Fitting a minibinder to a Weissella ADP-ribosyltransferase

A surface that mixes aromatic rings with charges of both signs poses an awkward chemical problem. A binder has to cover the greasy patches while offering new partners to any polar groups it takes away from water. This site on an ADP-ribosyltransferase from Weissella is such a surface, and our 90-residue minibinder meets it with its first and third helices. All the structures and outcomes here are computed predictions, and none has been measured in an experiment.

The target sequence, possibly a single domain of the protein, is: MIDSSFKKFKNPKTTTVWRGLSTDGFDAGLKGKLKVGATYIDKGYMSATFDQEIAKKYATGIVLQITLPKGKSTGAYIGNLSDWKIEKEYLIKHGSQFKVTAVDDLGDNKLVSLKYVK

The starting binder is: SARRRFFRAGENLRLSLTEFLLELLAKGLSVKESKRRLKRKYKEVEREFDRAARRLLKKVSNKKKAREIIEYNRREIGIVFEATLEEIEN

Predicted complex (target, then binder):
Amino acid sequence: MIDSSFKKFKNPKTTTVWRGLSTDGFDAGLKGKLKVGATYIDKGYMSATFDQEIAKKYATGIVLQITLPKGKSTGAYIGNLSDWKIEKEYLIKHGSQFKVTAVDDLGDNKLVSLKYVK
Amino acid sequence: SARRRFFRAGENLRLSLTEFLLELLAKGLSVKESKRRLKRKYKEVEREFDRAARRLLKKVSNKKKAREIIEYNRREIGIVFEATLEEIEN
């Protein structure tokens, strides 16, 4: 499924991906209150999509908009592994740390923009 | 809600695989033994996930939507498992 080059992949350009999750799941990784400048850490591997609408479909309170830097090894594409066939996915390495850069109200969800730190 | 509880359970199971991986790496076991233990942990995670999925199905009227949500989350856990295997191998 995932090949041996996964750990060495480097983003060819600044990359934006989206992830839907629960408010409780998001709060577990959030340090302090949700505001611009707050730190978010996920200890696990995060699956994210290049299709914002798919992330919204499966969100239960939070949609993450995640910006990953060009030239860094933050994860890798997982193209044809999705059972959904229409989804393109990126698997973010475990233990990734992010900074909140924006919080927007989408009604049923909050859109939380994250920028990769390390 | 039943959906939020299901997603929370799935998120905890996803995280447990990574936590287990980190514990394995600290033990200094052979690759073969580490893979064996990780596969056993994944079977346990699959059993717990199936229990959570059954609870969701009992609580919701739209069974088709629930099954789509279940399979979406099952796939993520499987992908995360493959990533933990790759970490052990490299």

Each trial changes the parent sequence, meaning the best binder so far. Residues belong to the binder unless identified as the target's.

What's the verdict on Leu15→Trp/Ala83→Pro? Very unfavourable, with much weaker predicted binding. In the parent, Leu15 on helix 1 grazes target Asp42, Lys43 and Gly44, while Ala83 on helix 3 rests on target Tyr45. The variant cannot be placed reliably, so its contacts are unknown. Proline may disrupt the helix, or tryptophan may crowd the interface.

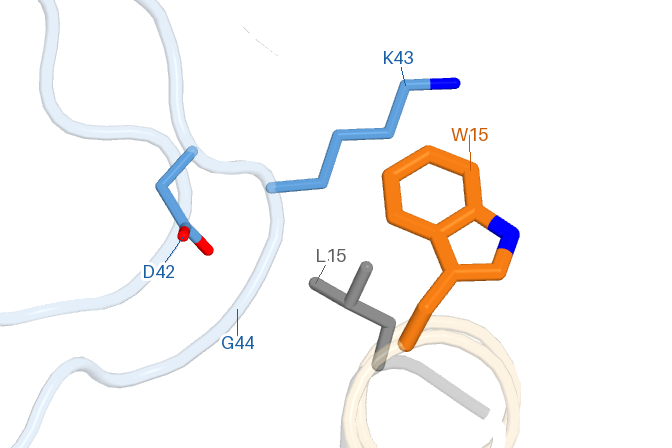
Leu15→Trp, overlaid on the parent's pose, with the old side chain gray, the new one orange, and target Asp42, Lys43 and Gly44 blue. Dashes in these pictures mark polar contacts in a single prediction; a bond that most other predictions lack is treated as absent in the text.

In what direction, if any, would Leu38→Met/Thr84→Ser move predicted binding? Upward. Position 38, on helix 2, has no lasting contact with the target before or after. Thr84 sits against target Tyr45, and serine, a methyl group smaller, only brushes it. These contacts don't explain the gain. Both changes enter the parent sequence.

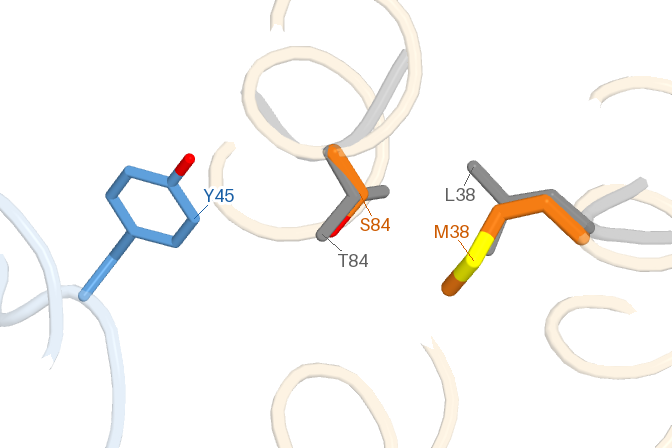
Thr84→Ser and Leu38→Met, with target Tyr45.

Should Arg75→Tyr/Glu82→Met be avoided? Yes, predicted binding drops sharply. Arg75 on helix 3 lies against target Trp84 and Ile86 and forms a salt bridge with target Glu89. Tyrosine touches all three but cannot supply the positive charge. Met82 trades a possible repulsion from target Asp83 for contact with target Met1, which looks harmless, so the lost salt bridge is the likelier cause.

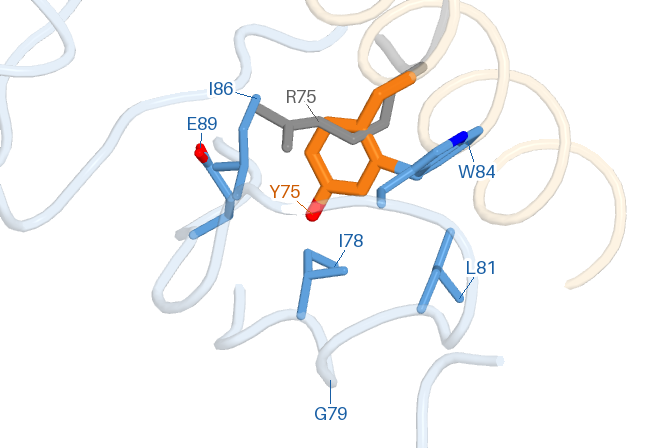
Arg75→Tyr among target Leu81, Trp84, Ile86 and Glu89.

How should we characterise Phe7→Met/Tyr72→Asn/Val80→Leu? Unfavourable: modelled binding suffers badly. Position 7 on helix 1 stays against target Thr60, and position 80 on helix 3 against target Tyr45. The ring of Tyr72 spans target Ile54 and Tyr58, whereas the small, polar asparagine reaches only the latter. Arg14 also loses its salt bridge to target Asp42. Either loss could matter.

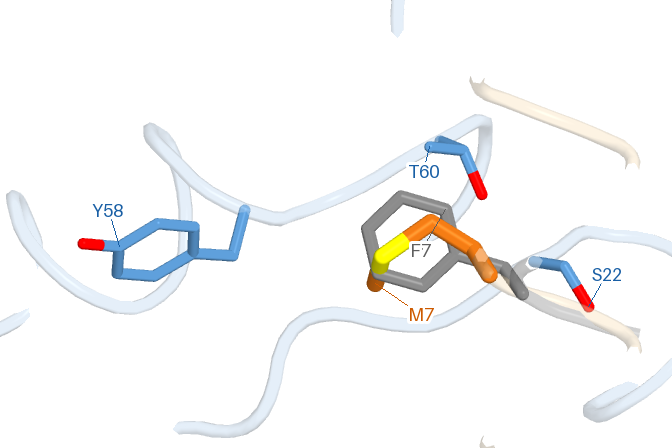
Phe7→Met beside target Ser22, Tyr58 and Thr60.

Is the Leu21→Tyr/Glu82→Ala variant predicted to bind more strongly? No, it is expected to bind far more weakly. Position 21 on helix 1 only skims target Tyr45 with either side chain. Ala82 removes a negative charge near target Asp83 and touches target Leu81. Glu76 loses a hydrogen bond to the backbone of target Ser47, but the contacts offer little explanation for so large a drop.

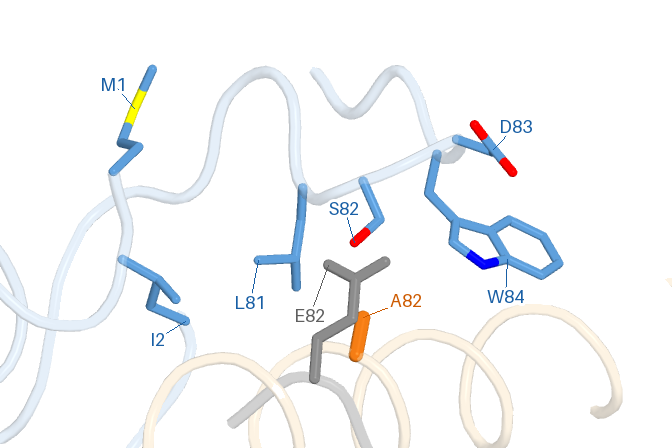
Glu82→Ala near target Ile2, Leu81 and Asp83.

What's the verdict on Glu82→Pro/Ala83→Met? Unfavourable, with weaker predicted binding. Met83 keeps alanine's contact with target Tyr45 and adds target Ile2, Phe6 and Leu91. Pro82 sheds the charge near target Asp83 and grazes target Leu81. Further along helix 3, however, Ile69 leaves target Tyr58 and Tyr72 leaves target Ile54. A proline kink or the added bulk may be shifting the helix.

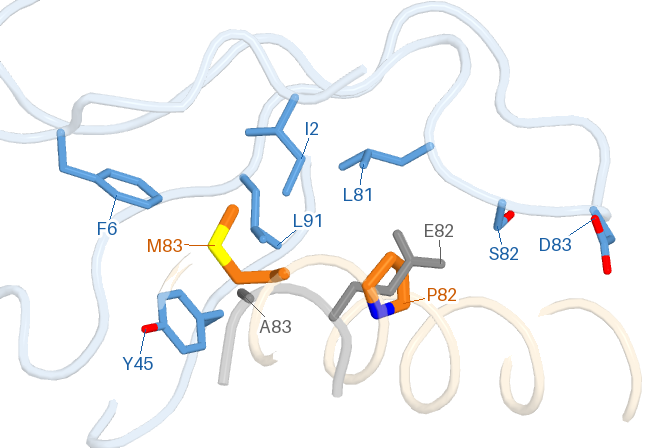
Ala83→Met and Glu82→Pro, with target Ile2, Phe6, Tyr45, Leu81 and Leu91.

Which way, if at all, would Phe7→Ser/Gly78→Tyr move predicted binding? Upward. Phe7 simply leans on target Thr60, while serine also hydrogen-bonds to it. Arg3 gains contact with the same threonine, although Arg8 loses a salt bridge to target Asp24. Gly78 brushes target Trp84, and Tyr78 has no consistent partner in this model. The new hydrogen bond may help, as may replacing a flexible glycine within helix 3. Both changes are carried forward.

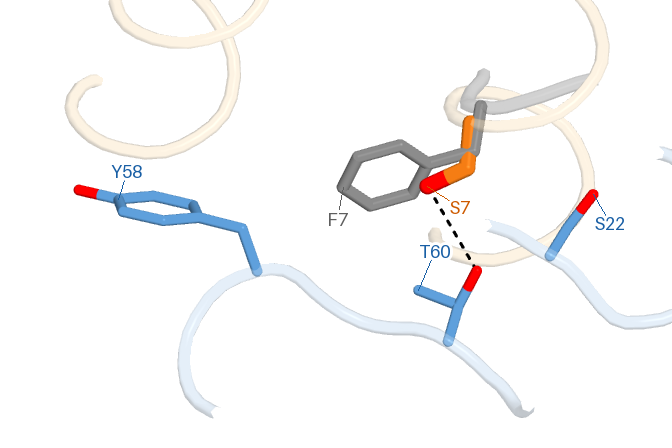
Phe7→Ser beside target Ser22, Tyr58 and Thr60.

Should Glu11→Gln/Glu87→Gln be avoided? Yes, computed binding falls steeply. Glu11 on helix 1 hydrogen-bonds to both the backbone and side chain of target Ser22, but glutamine turns to target Arg19. Glu87 on helix 3 hydrogen-bonds to target Tyr45 and His94, and glutamine keeps only the first. Ser7 also loses its bond to target Thr60. A carboxylate, with both oxygens able to accept hydrogen bonds, may suit these spots better than an amide.

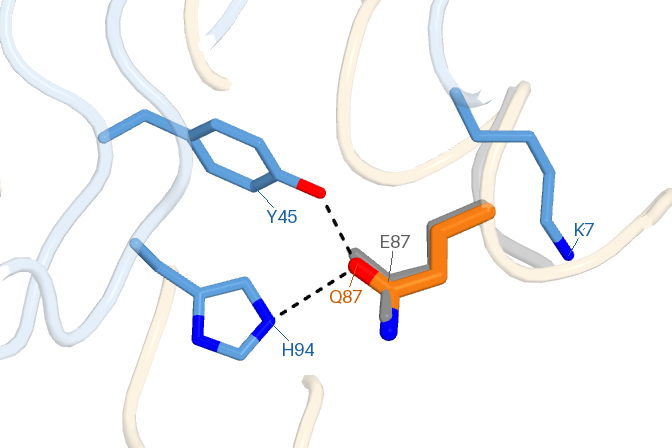
Glu87→Gln with target Lys7, Tyr45 and His94.

What is the effect of Arg8→Asn/Glu11→Leu? Unfavourable: predicted binding suffers greatly. Arg8 lies against target Asp24 and Gly25, while Asn8 hydrogen-bonds to target Ser22 and Asp24. Leu11 settles on target Leu21, but its hydrocarbon side chain cannot make glutamate's bonds to target Ser22. The new bonds from position 8 apparently don't compensate.

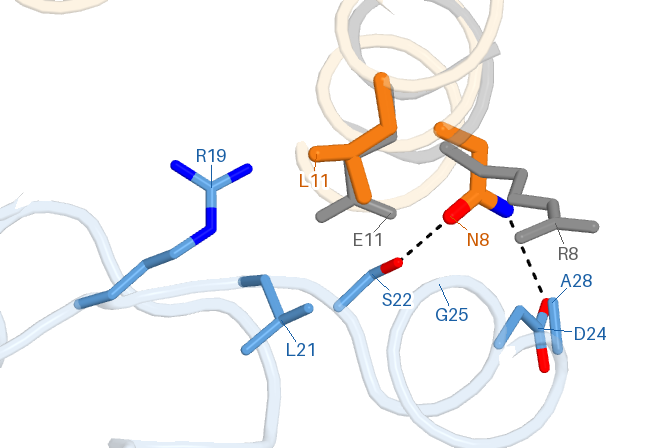
Arg8→Asn and Glu11→Leu, with target Leu21, Ser22, Asp24 and Gly25.

Is the Ile69→Val/Ile79→Thr variant predicted to bind more strongly? No, it appears comparable. Both helix 3 side chains shrink but keep their branched shape. Val69 still meets target Tyr58, and Thr79 holds on to target Leu91 while exchanging target Ile78 for Leu81. Enough packing seems to survive, and the parent sequence stays as it is.

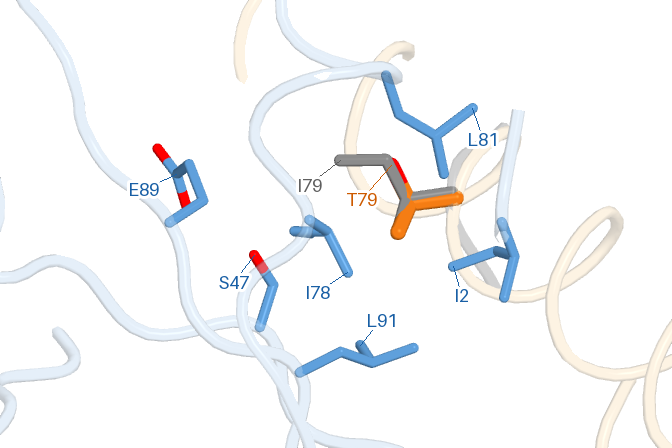
Ile79→Thr among target Ile78, Leu81 and Leu91.

What's the verdict on Arg3→Phe/Glu68→Gln? Neutral, with predicted binding about the same. Arg3, early in helix 1, touches target Thr60 and hydrogen-bonds to the backbone of target Lys57, whose charge pairs with Glu68 on helix 3. The replacements make only glancing contacts there. These polar links may be worth little, perhaps because water can substitute for them. Neither change is kept.

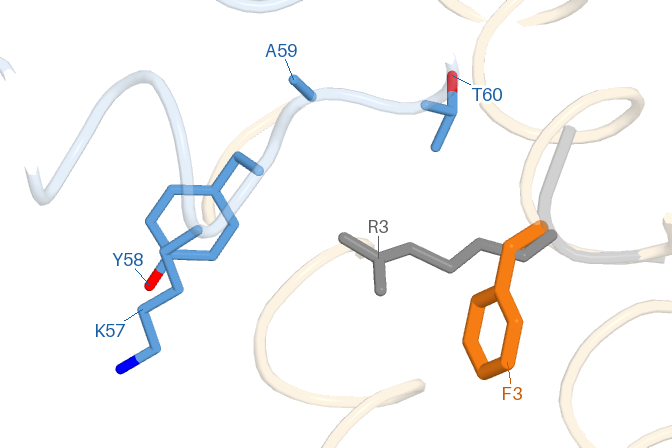
Arg3→Phe near target Lys57 and Thr60.

In what direction, if any, would Arg4→Asn/Val80→Met move predicted binding? Steeply downward. Position 4 only skims the target around Ser22 and Thr60 in either form. Met80 keeps valine's contact with target Tyr45 and extends to target Gly44. Meanwhile Tyr72 parts from target Ile54, and Glu76 leaves target Ser47 and approaches the like charge of target Glu89. The longer side chain at 80 may be unseating helix 3.

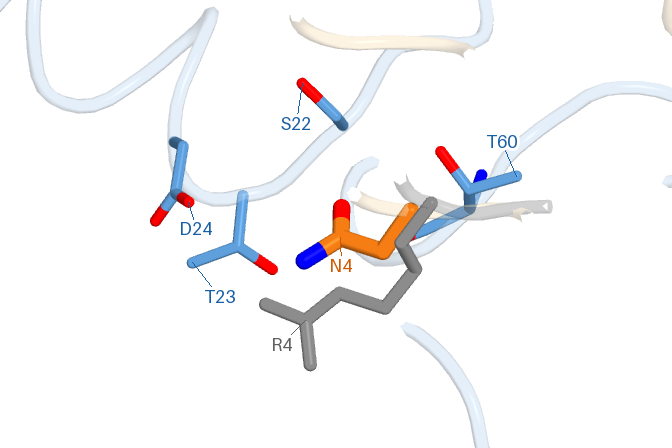
Arg4→Asn near target Ser22, Thr23, Asp24 and Thr60.

Should Glu68→Asp/Glu82→Met be avoided? Not necessarily; it is predicted to be roughly neutral. The shorter Asp68 loses the salt bridge to target Lys57, again suggesting that this pair is dispensable. Glu82 only grazes target Ile2 in this parent, and methionine finds no regular partner, so little seems at stake there. The parent sequence is retained.

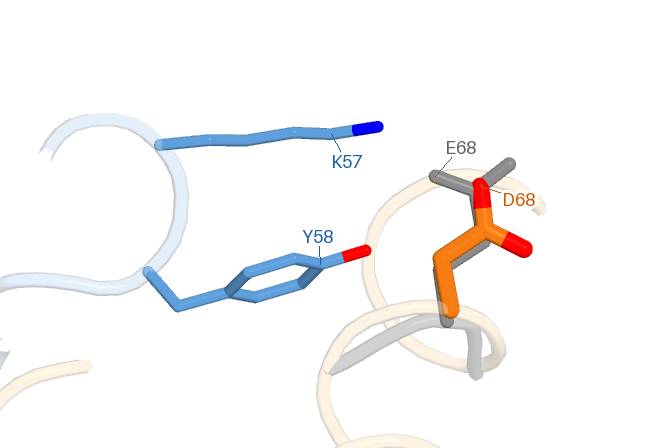
Glu68→Asp with target Lys57 and Tyr58.

How should we characterise Leu25→Lys/Lys58→Arg/Glu76→Asp? Favourable: predicted binding improves. Positions 25 on helix 1 and 58 on helix 2 make no sustained contact with the target in either version. On helix 3, Asp76 keeps glutamate's salt bridge to target Arg19 but gives up its contact with target Ser47, and Arg14 now lies against target Arg19 too. The shorter acid may let this charged cluster fit better, though the other changes could contribute through the binder's fold. All three join the parent sequence.

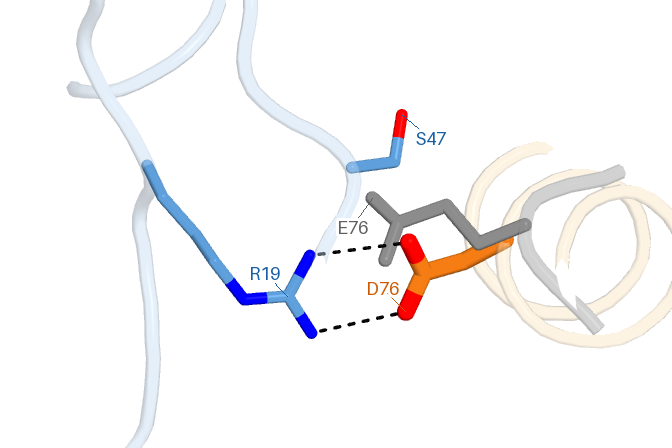
Glu76→Asp with target Arg19 and Ser47.

Is the Arg3→Asp/Leu15→Glu/Tyr72→Phe variant predicted to bind more strongly? No, its modelled binding is far weaker. Asp3 loses the backbone hydrogen bond to target Lys57. Glu15 gives up leucine's light contacts around target Asp42, possibly through repulsion. Phe72, lacking the hydroxyl, keeps target Tyr58 but loses target Ile54. Thr18 also loses its bond to the backbone of target Tyr45, so the cost may be spread over both helices.

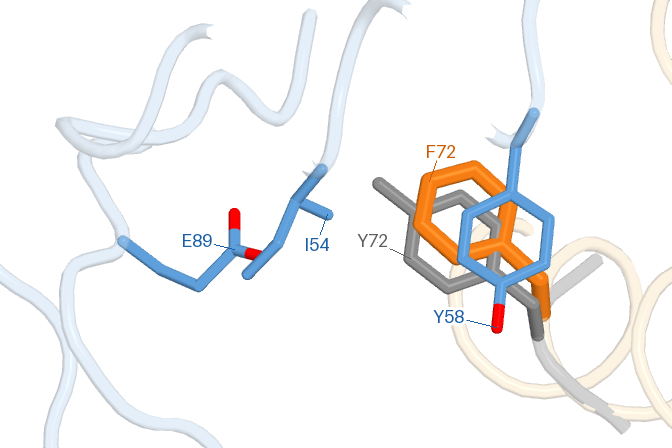
Tyr72→Phe with target Ile54, Tyr58 and Glu89.

What's the verdict on Arg8→Met/Leu15→Asp/Ala83→Met? Very unfavourable, with much weaker predicted binding. Met8 stays against target Asp24, but Asp15 puts a negative charge near target Asp42, where leucine is neutral. Met83 again reaches beyond target Tyr45 to residues including target Ile2 and Phe6, while Arg3 loses its hold on target Lys57 and Thr60. Repulsion at 15 and crowding at 83 are both plausible causes.

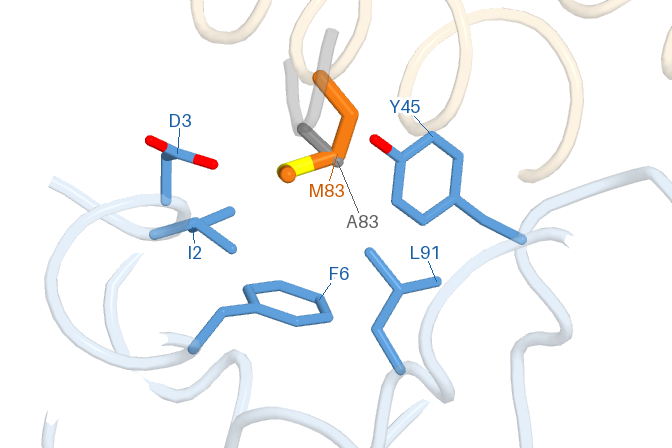
Ala83→Met among target Ile2, Asp3, Phe6, Tyr45 and Leu91.

Which way, if at all, would Arg14→Asp/Tyr72→Leu/Arg75→Ile move predicted binding? Far downward. Arg14 on helix 1 pairs with target Asp42 and hydrogen-bonds to the backbone of target Tyr45; aspartate does neither. Leu72 stays with target Tyr58 but misses target Ile54. Ile75 preserves the greasy contacts with target Trp84 and Ile86, without the bridge to target Glu89. Asp76 also loses its bridge to target Arg19, suggesting that the charge network comes apart.

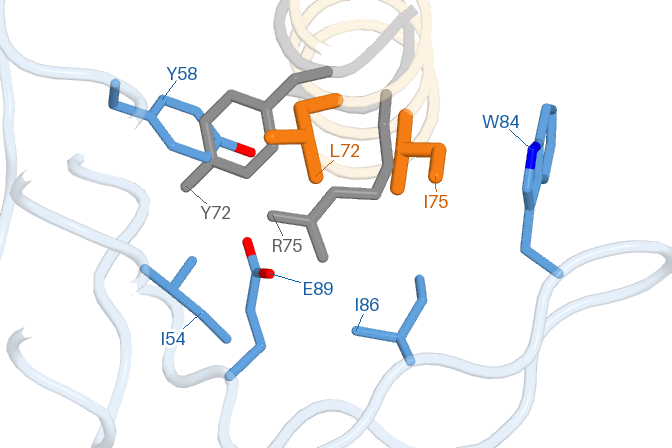
Arg75→Ile and Tyr72→Leu, with target Ile54, Tyr58, Trp84, Ile86 and Glu89.

Should Asp76→Trp/Glu87→Gln be avoided? Yes, predicted binding drops heavily. Trp76 touches target Ser47, Ile78, Glu89 and Leu91, but forfeits the salt bridge to target Arg19. Gln87 loses glutamate's hydrogen bonds to target Tyr45 and His94. A broad ring seems a poor exchange for these matched polar interactions.

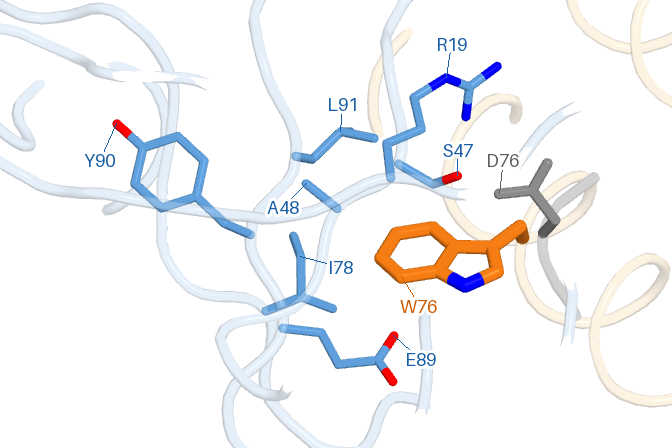
Asp76→Trp among target Arg19, Ser47, Ile78, Glu89 and Leu91.

What is the effect of Ser7→Pro/Arg8→His/Glu11→Asp? Unfavourable: computed binding suffers severely. Pro7 loses the hydrogen bond to target Thr60 and may distort helix 1, while His8 stays against target Asp24. Asp11 abandons target Leu21 and Ser22 to pair with target Arg19, close to the like charge of target Asp42. Glu11 has that same arrangement in an earlier parent, so this shift alone may not explain the loss.

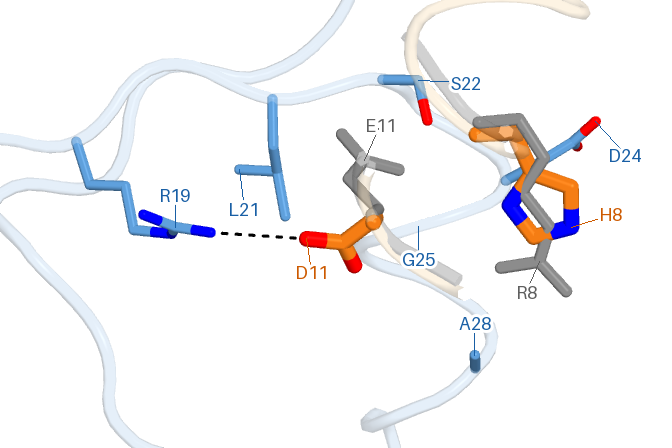
Glu11→Asp and Arg8→His, with target Arg19, Leu21, Ser22 and Asp24.

The best design overall carries Phe7→Ser/Leu25→Lys/Leu38→Met/Lys58→Arg/Glu76→Asp/Gly78→Tyr/Thr84→Ser. It is predicted to bind far better than the starting binder, with a confidently modelled interface. In this model Tyr78 does engage the target, resting on its Leu81 and Trp84 and hydrogen-bonding to its Ser82.

The final sequence is: SARRRFSRAGENLRLSLTEFLLELKAKGLSVKESKRRMKRKYKEVEREFDRAARRLLRKVSNKKKAREIIEYNRRDIYIVFEASLEEIEN

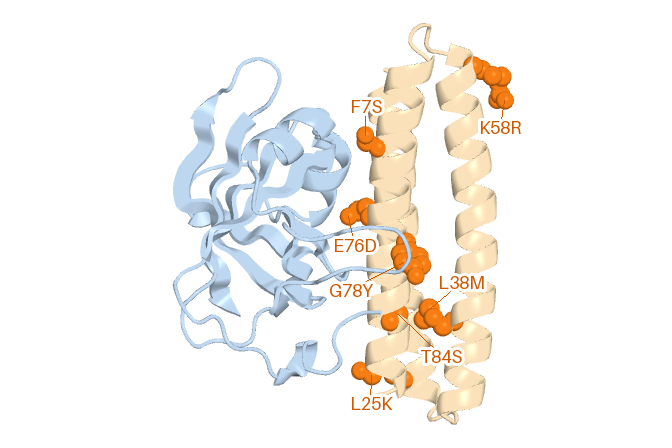
The whole final complex, with the target pale blue, the binder pale orange, and side chains that differ from the start as orange spheres.

For this target, the predictions favour a set of matched polar groups. On helix 1, these are glutamate at 11 for target Ser22 and arginine at 14 for target Asp42. On helix 3, they are arginine at 75 for target Glu89, an acid at 76 for target Arg19, and glutamate at 87 for target Tyr45 and His94. The best design uses the shorter aspartate at 76 and adds serine at 7 for target Thr60. Because the changes all come in groups, each individual preference is an inference.

Around these, the models favour tyrosine at 72 across target Ile54 and Tyr58, branched side chains at 69 and 79, and compact residues at 80, 83 and 84 facing target Tyr45. The polar contacts at 3 and 68 look negotiable. The predictions argue against proline in the binding helices, acids at 15 near target Asp42, larger side chains at 80 and 83, and giving up the central salt bridges for more hydrophobic contact.